# Refining a minibinder against an OmpR/PhoB-type domain

The target was an OmpR/PhoB-type domain-containing protein from Serratia; the sequence used here may be only one domain of it. Domains of this family typically bind DNA in bacterial response regulators.

Target sequence: MGKRTLHGYRIGCDIYVDIRHKCLVYKVSDKDKEASGIKVVHLRKTMMQLLIYILDNAQQHIIQDEDIMLNVWDAQGLCSSRQRLWQVINTLTQKLCAFGIPAHFIVRVRAQGYIVDKEIITLIYGEKM

The binder was a 74-residue minibinder.

Starting design: MIIREESKGETTLTLQLPDGTKFRIEGPGIDKKGIIILAIAMLLYVRSNIKDEKLLEYARNELKKFIEKVEKEQ

Predicted complex (target, then binder):
């Protein structure tokens, strides 16, 4: 049965985030490598889950701290806090900046949560027939 | 065999396997980088849905040839 399903997200021009494989794919435009320049990056489990959660909820005005902690930490049996969330967001932002994503892609809203620049997020759909 | 179609600023890639199975993926990707990213997304999609090693090798080779062709385009 063929149904169109969401397989991942494109962030900006150069990043593909694959939901099922929980990885980032990046095409490097200069010659880091002789063969191609495609890199597959695996973030730590919680950071990858956080990224995917944020991308899936990017259409909300503010993604609330409580919702992030519930869905990324608590639902996985992990301890959470706003400080832990802030630390992981900061590290994630630094890693994305290394791939050319602006530092303001994810922005803190004091006492509430985060806003994501949904204008640079594109959905990638697939279908098996 | 891989078919590329473009419409309304989106690109659709269809991979047809020798057993008749088709995989389709679509997204923005008119430029080279975007089209190559779609091809990689296709490869990941196919890998999660096929266990037959001969079909996987066919898909990998077709996508590799496709990416090489796209990289040579002006």
């Amino acid at each position: 049965m063929g149904k169109r399903t969401l397989h991942g997200y494109r962030i900006g021009c150069d990043i593909y985030v694959d939901i099922r494989h929980k990885c980032l794919v990046y095409k490097v435009s200069d010659k880091d490598k002789e063969a191609s320049g495609i890199k597959v990056v695996h973030l730590r489990k919680t950071m990858m889950q956080l990224l995917i959660y944020i991308l899936d909820n990017a259409q909300q005005h503010i993604i609330q701290d409580e919702d992030i902690m519930l869905n990324v930490w608590d639902a996985q049996g992990l301890c959470s806090s706003r400080q832990r969330l802030w630390q992981v967001i900061n590290t994630l932002t630094q890693k994305l900046c290394a791939f050319g994503i602006p530092a303001h892609f994810i922005v803190r809203v004091r006492a509430q949560g985060y806003i994501v620049d949904k204008e640079i997020i594109t959905l990638i759909y697939g279908e098996k027939m | 065999m891989i078919i590329r179609e473009e419409s309304k600023g989106e690109t659709t890639l269809t991979l047809q396997l020798p057993d008749g199975t088709k995989f389709r993926i679509e997204g923005p990707g008119i430029d080279k980088k975007g089209i190559i990213i779609l091809a990689i997304a296709m490869l990941l999609y196919v890998r999660s849905n096929i266990k037959d090693e001969k079909l996987l090798e066919y898909a990998r080779n077709e996508l590799k040839k496709f990416i090489e062709k796209v990289e040579k385009e002006q």

Every structure and every change in binding described here was computed by a model; none was measured in an experiment.

In the starting pose, the binder's third strand ran along the end of the target chain. Binder residues K22, R24 and E26 made backbone-to-backbone hydrogen bonds with target residues M129, E127 and Y125, as neighboring strands in a sheet do. The binder's first helix covered a second patch. There I37 and A41 rested on the target's Y16, I40 on its V25 and I38, and L44 on its D18 and H21. Charged pairs surrounded this core: binder R24 with target E127, E26 with R4, D31 with R10, K33 with D14, and, from the second helix, E71 with K27.

Each round changed one or two residues of the best design so far, called the parent.

## Round 1: R24K and E71Y

The first pair of mutations was R24K, in strand 3, and E71Y, in helix 2. The double mutant was a much poorer predicted binder, so the starting design remained the parent. R24 had paired with the target's E127 through both backbone and side chain and had rested on M129, while E71 had formed a salt bridge with K27. With both residues changed, the model found no reliable placement for either. Lysine keeps arginine's positive charge, but tyrosine has no negative charge to offer K27, which may have contributed. The round could not separate the two effects.

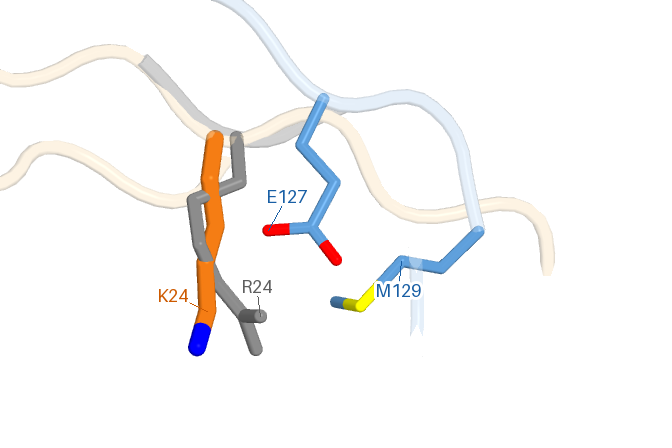
R24K, with the old side chain in gray, the new one in orange and the target's E127 and M129 in blue. These views use one predicted model apiece and draw its polar contacts as dashes; the text follows the consensus of the predictions, so the two can differ.

## Round 2: I37E and L44R

Here two greasy residues of helix 1 became charged: I37E and L44R. The result was a much poorer predicted binder, and the parent did not change. In the parent, I37 lay against the target's D14 and Y16, and L44 against D18 and H21. Neither new side chain could be placed with confidence. A likely reason is that charged groups are costly to bury where hydrophobic ones had been, and E37 would also have brought a negative charge close to D14. Which mutation did more harm was left open.

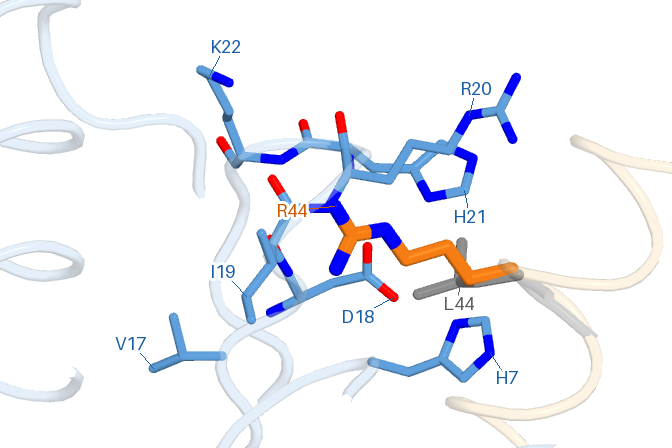
L44R laid onto the parent's pose, near the target's D18, R20 and H21.

## Round 3: T21E and K22M

Two neighbors in strand 3 were mutated together, T21E and K22M. This double mutant was a better predicted binder and became the new parent. T21 had only rested against the target's K128; E21 formed a salt bridge with it, as opposite charges can. M22 kept both the backbone hydrogen bond and the contact with M129 that K22 had made. Elsewhere, the backbones of binder residues A41 and Y45 gained hydrogen bonds to the target's H7, while R24 lost its salt bridge with E127. The new charge pair may explain part of the gain, but the two mutations were never tested apart.

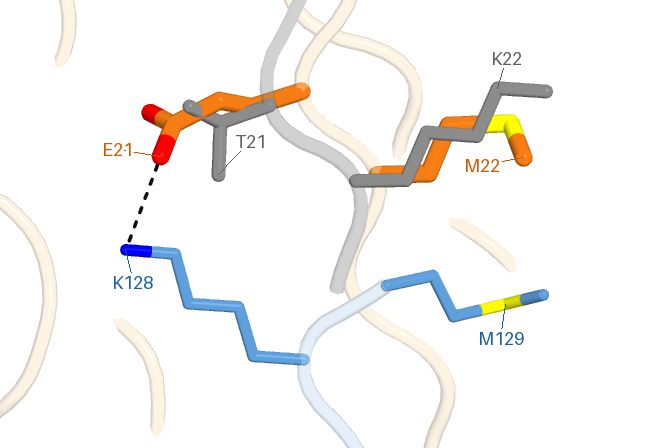
T21E and K22M beside the target's K128 and M129.

## Round 4: K33R

K33R exchanged one positively charged residue for another at the start of helix 1. It was a much better predicted binder, and it was carried forward. K33 had formed a salt bridge with the target's D14. R33 kept that bridge and also lay against D14 and the neighboring C13. Close by, binder I37 gained contacts with the target's R10 and I15. There were losses too: I25 no longer touched I124, and the backbone of P28 gave up its hydrogen bond to R10. The wider contact, reaching C13 as well as D14, is a plausible source of the improvement.

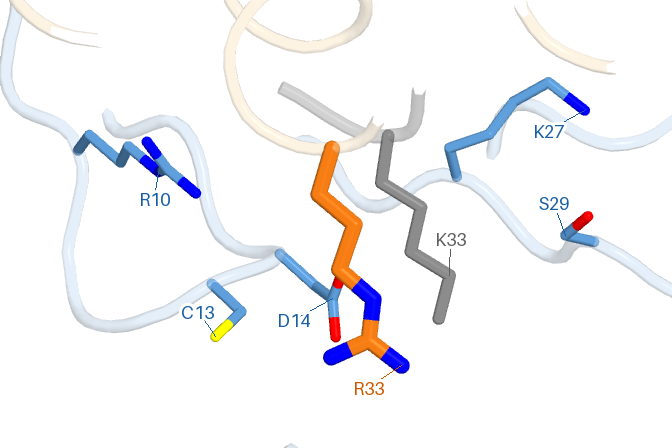
K33R facing the target's C13 and D14.

## Round 5: G27M

G27M gave a side chain to a strand 3 position that had none. The mutant was a better predicted binder and became the parent. G27 had made only slight contact with the target's L123. M27 made similarly light contacts, but with more residues: R10, T122, L123 and I124. Methionine is large and hydrophobic, so the modest gain in covered surface, much of it greasy, may account for the result.

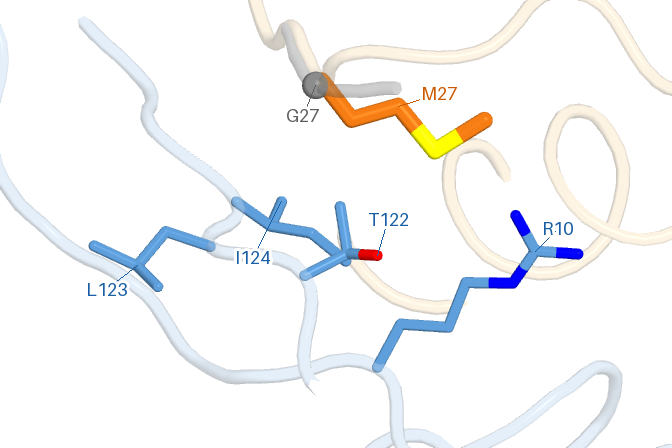
G27M near the target's R10, T122, L123 and I124.

## Round 6: F23L and E26P

Both mutations in this round, F23L and E26P, fell in strand 3. Together they made a much poorer predicted binder, and the parent was kept. F23 had rested on the target's K128. E26 had done more, with a salt bridge to R4 and both a backbone hydrogen bond and side-chain contact with Y125. The model gave no dependable position for L23 or P26. Proline is a poor fit for paired strands, which makes E26P a reasonable suspect, though F23L was not ruled out.

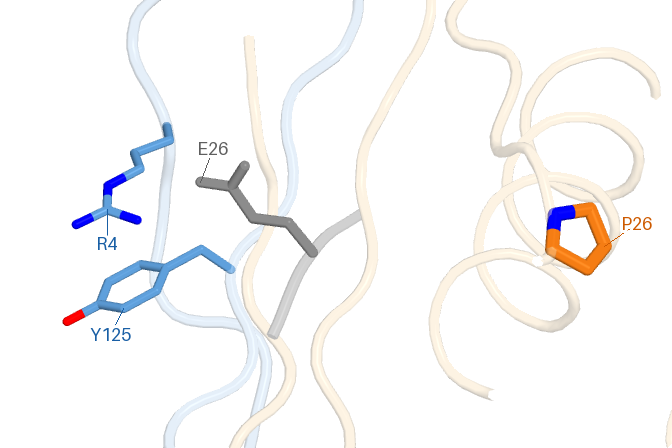
E26P laid onto the parent's pose, beside the target's R4 and Y125.

## Round 7: R33S

R33S returned to the start of helix 1 and replaced a long, charged side chain with a short, polar one. There was no clear change in predicted binding, so the parent stayed. R33 had touched the target's C13 and D14 and held a salt bridge with D14. S33 lost that bridge but formed hydrogen bonds to D14 and to the backbone of C13. Binder E71 also came to rest against the target's S36. Since arginine and serine both engaged C13 and D14, that shared reach may matter more here than a positive charge.

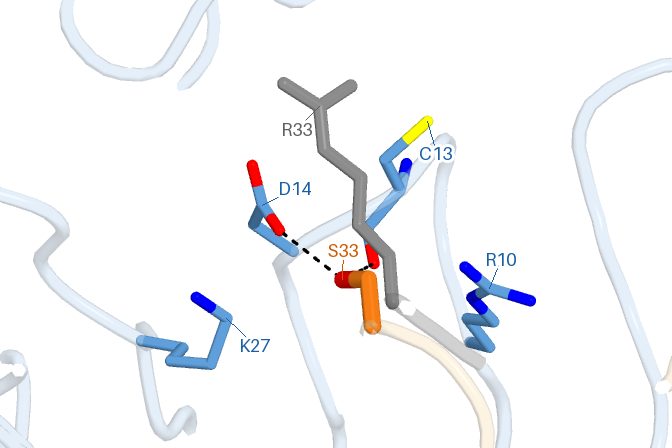
R33S beside the target's C13 and D14.

## Round 8: R24V and I67E

This round paired R24V in strand 3 with I67E in helix 2. The combination was a much poorer predicted binder and was not adopted. V24 kept the backbone hydrogen bond with the target's E127 and the contact with M129, but it had no charge with which to hold E127's side chain. I67 had only grazed K27 and I38, and E67 made no lasting contact at all. The lost salt bridge is an incomplete explanation, because round 3 had improved while losing the same bridge. The contacts do not account for the size of the drop.

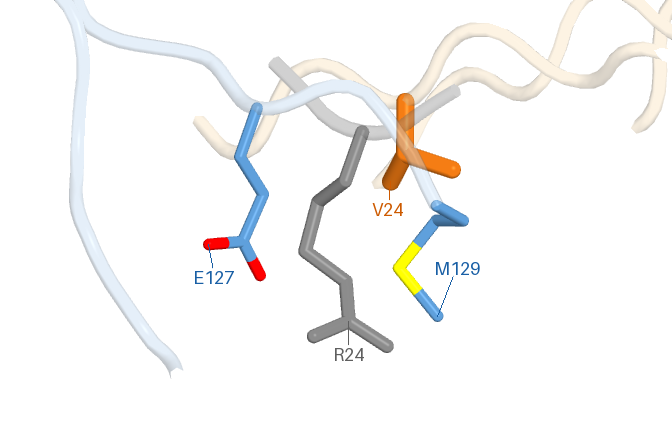
R24V beside the target's E127 and M129.

## Round 9: L44R

L44R was now tried alone, in the current parent. It was a much poorer predicted binder, and the parent stood. L44 had nestled against the target's Y16, D18 and H21, whereas R44 had no trustworthy placement. This showed that L44R was harmful by itself in the model, at least in this parent. Although D18 is negatively charged, its attraction for arginine evidently did not make up for losing a compact, greasy side chain.

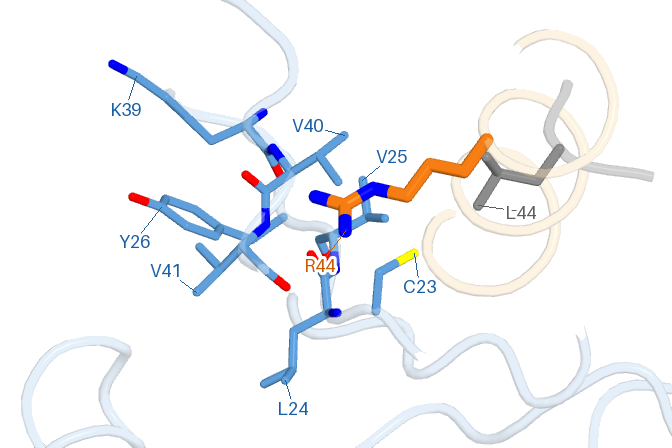
L44R laid onto the parent's pose, with target residues including V25 and K39.

## Round 10: E71P

In helix 2, E71P replaced a charged residue with a rigid one. The mutant was a much poorer predicted binder, leaving the parent in place. E71 had lain against the target's K27 and formed a salt bridge with it, but P71 could not be positioned reliably. Proline carries no charge and tends to disrupt helices, and either property could have been responsible.

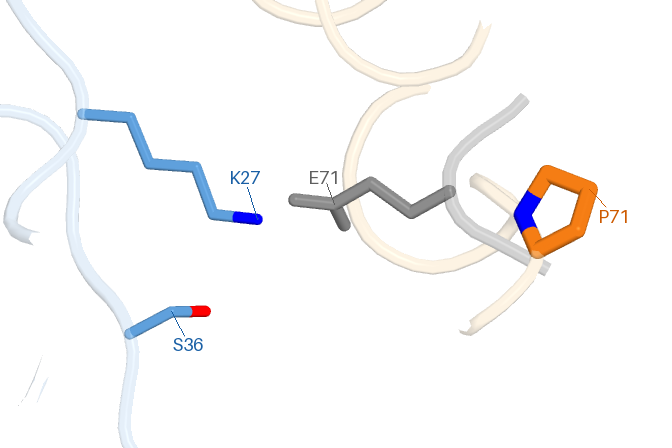
E71P near the target's K27 and S36.

## Round 11: R47K and K64L

R47K, in helix 1, was combined with K64L, in helix 2. The pair was a better predicted binder and became the parent. Residue 47 grazed the target's H21 both before and after the change. K64 had made no lasting contact, while L64 lightly touched I38. A small greasy contact between leucine and isoleucine may have helped, but such slight differences explain little, and the two mutations were not separated.

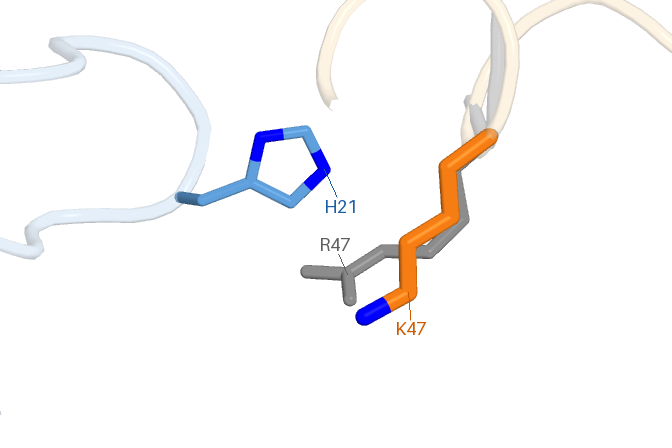
R47K beside the target's H21.

## Round 12: T12A

T12A changed a strand 2 residue that did not touch the target. Predicted binding was about the same, and the parent was retained. A12 made no contact either. The one difference at the interface was farther away, where binder R24 lost its salt bridge with the target's E127. That the prediction held steady suggests this bridge is not decisive by itself.

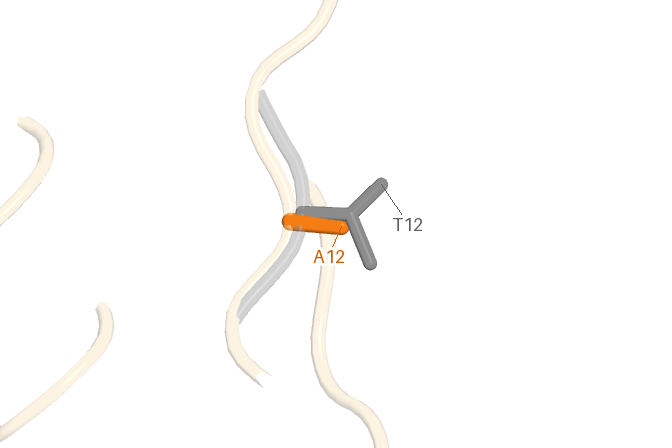
T12A, at a position with no target residue close enough to be drawn.

## Round 13: Y45M

Y45M swapped an aromatic residue of helix 1 for a flexible, hydrophobic one. It left predicted binding essentially level, and the parent was not replaced. Y45 had lain against the target's H7, G126 and E127, and its side chain had hydrogen-bonded to the backbone of E127 and K128. M45 gave up those hydrogen bonds and the contact with E127 but stayed against H7 and G126. The hydrophobic contact that remained may have been enough to offset the loss.

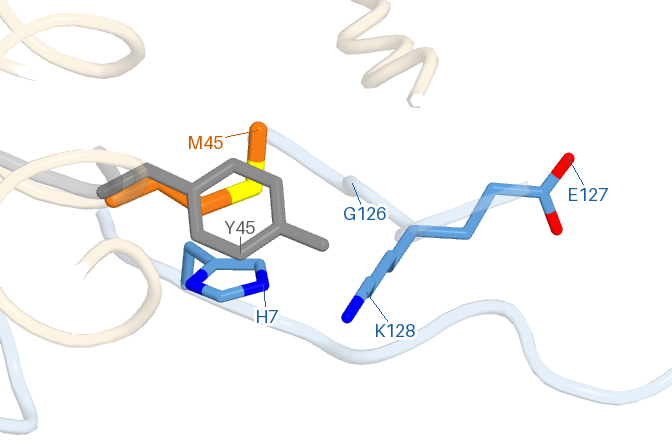
Y45M near the target's H7, G126, E127 and K128.

## Round 14: S7K and E68D

S7K, in strand 1, was tested with E68D, in helix 2. The double mutant was neither a clearly better nor a clearly poorer predicted binder, and the parent carried on. Neither position had a lasting contact with the target before or after. With E68D even the charge was unchanged, so a flat result is unsurprising.

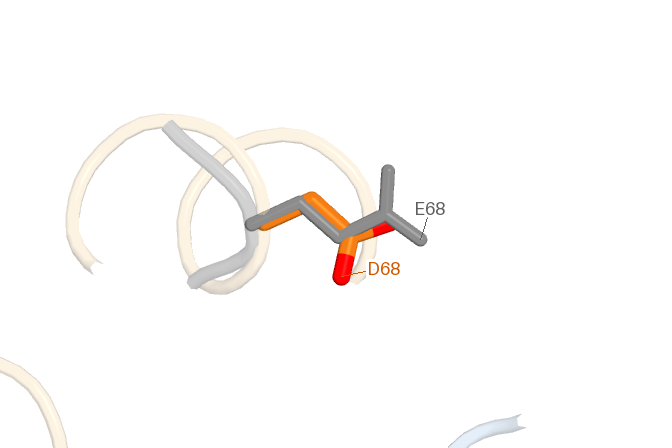
E68D, at a position with no target residue close enough to be drawn.

## Round 15: R24Y and D31N

R24Y in strand 3 was joined by D31N in the loop before helix 1. Together they gave a much poorer predicted binder, and the parent was unchanged. R24 had held the target's E127 through backbone and side chain and had rested on M129, while D31 had formed a salt bridge with R10. No firm placement emerged for Y24 or N31. Both mutations removed a charge that had faced its opposite on the target, which may have weakened the fit, but their shares cannot be told apart.

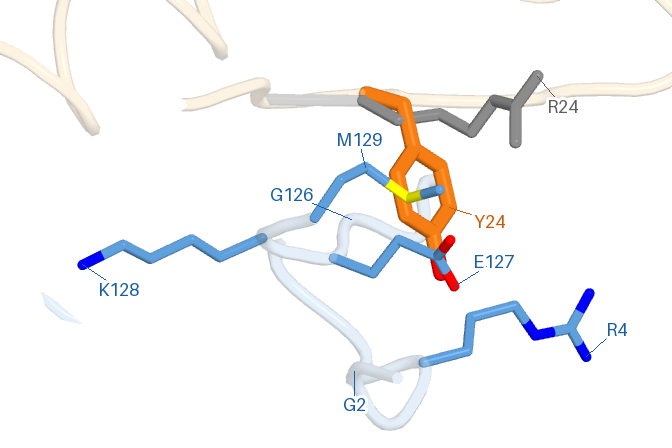
R24Y laid onto the parent's pose, near the target's E127 and M129.

## Round 16: F23Y and E68D

F23Y, in strand 3, was tried with E68D, seen earlier in helix 2. Predicted binding did not clearly move, and the parent remained. Y23 rested on the target's K128 just as F23 had, and residue 68 still touched nothing. Tyrosine keeps the aromatic ring of phenylalanine, which probably explains why the contact survived.

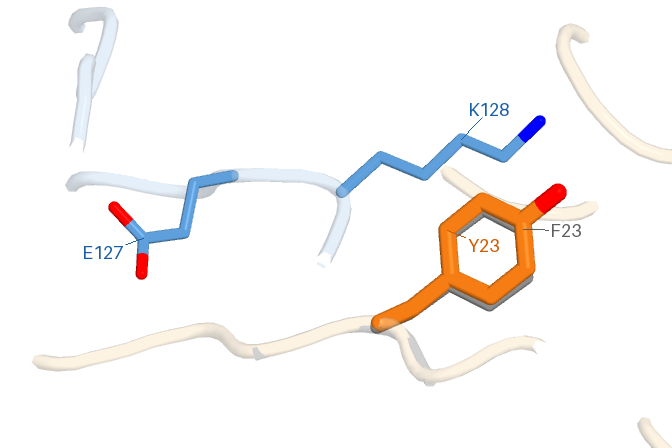
F23Y beside the target's E127 and K128.

## Round 17: E26S and Y45M

E26S, in strand 3, was combined with Y45M, already tried alone in helix 1. The pair was about as good a predicted binder as the parent, which was kept. S26 lost the salt bridge with the target's R4 and the side-chain contact with Y125, but it preserved the backbone hydrogen bond with Y125. M45 again stayed against H7 and G126. The surviving strand pairing may have mattered more than the charge at position 26.

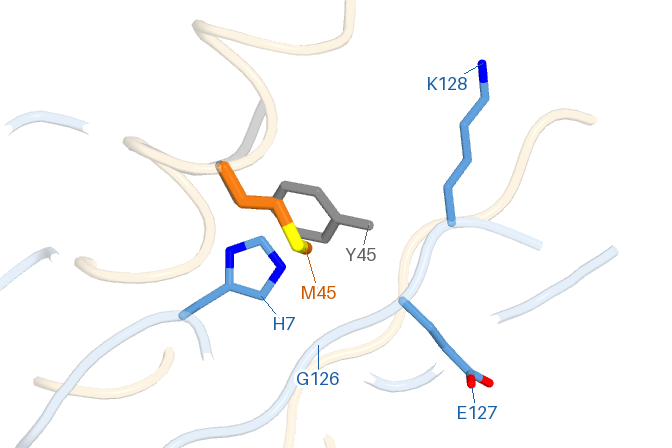
Y45M near the target's H7, G126, E127 and K128.

## Round 18: I36W and I37R

I36W and I37R altered two adjacent residues of helix 1. The double mutant was a much poorer predicted binder, and the parent was kept. I36 had rested on the target's K27, and I37 on R10, D14, I15 and Y16. Neither W36 nor R37 settled into a reliable position. Tryptophan is much bulkier than isoleucine, and R37 would have put a positive charge near R10; either could have hurt.

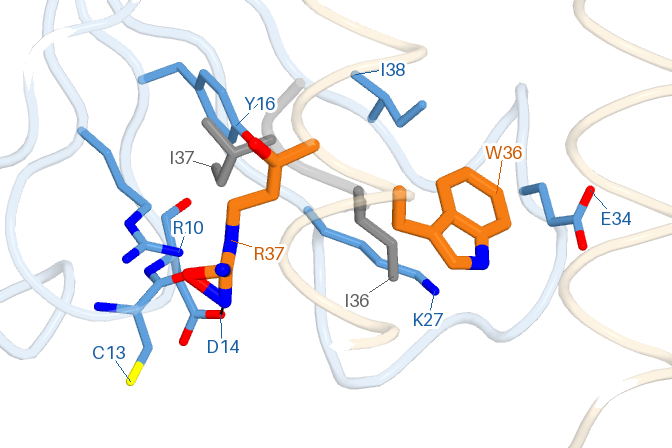
I36W and I37R near the target's R10, D14, Y16 and K27.

## The final design

The best design overall was the parent set in round 11. It carried T21E, K22M, G27M, K33R, R47K and K64L, and was a much better predicted binder than the starting design.

Final design: MIIREESKGETTLTLQLPDGEMFRIEMPGIDKRGIIILAIAMLLYVKSNIKDEKLLEYARNELLKFIEKVEKEQ

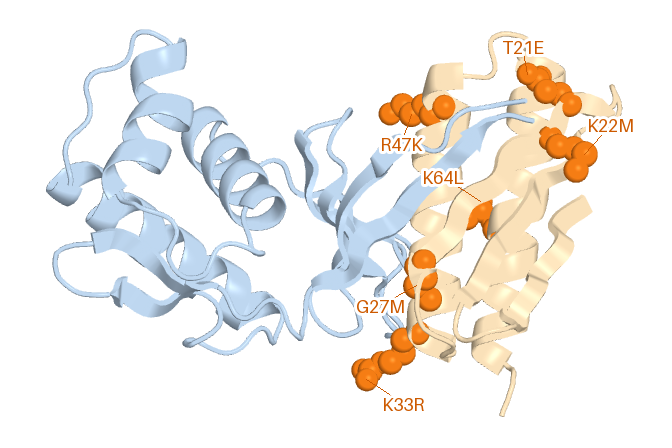
The whole final complex, with the target in pale blue, the binder in pale orange and the side chains that differ from the start as orange spheres.

## What this target wants from a binder

The predictions favored a binder that pairs a strand with the end of the target chain, from Y125 to M129, and lays a mostly greasy helix across the patch around Y16.

In the strand, position 26 seemed to need its backbone pairing more than its charge: serine was tolerated alongside Y45M, while proline appeared only in a much poorer pair. Position 23 accepted either phenylalanine or tyrosine against K128. Arginine at 24 was the safest choice, since lysine, valine and tyrosine all came out much poorer, though always with a second mutation. Its salt bridge to E127 could vanish without a predicted penalty. Glutamate at 21 and methionine at 22 were favored as a pair, and methionine at 27 was favored over glycine.

In the first helix, leucine at 44 had the clearest support, because arginine there was much poorer even alone. Isoleucine at 36 and 37 also looked worth keeping; charged replacements at 37 failed twice, each time with a partner mutation. Position 33 favored a side chain that engages both C13 and D14, which arginine and serine each managed. Position 45 tolerated methionine as well as tyrosine.

In the second helix, glutamate at 71, facing K27, was worth preserving, and proline there was best avoided. Leucine at 64 came with a gain, but only together with R47K. Positions 7, 12 and 68, which lie away from the target, offered no clear predicted benefit from the changes tried. Whether any of these designs truly binds remains unknown.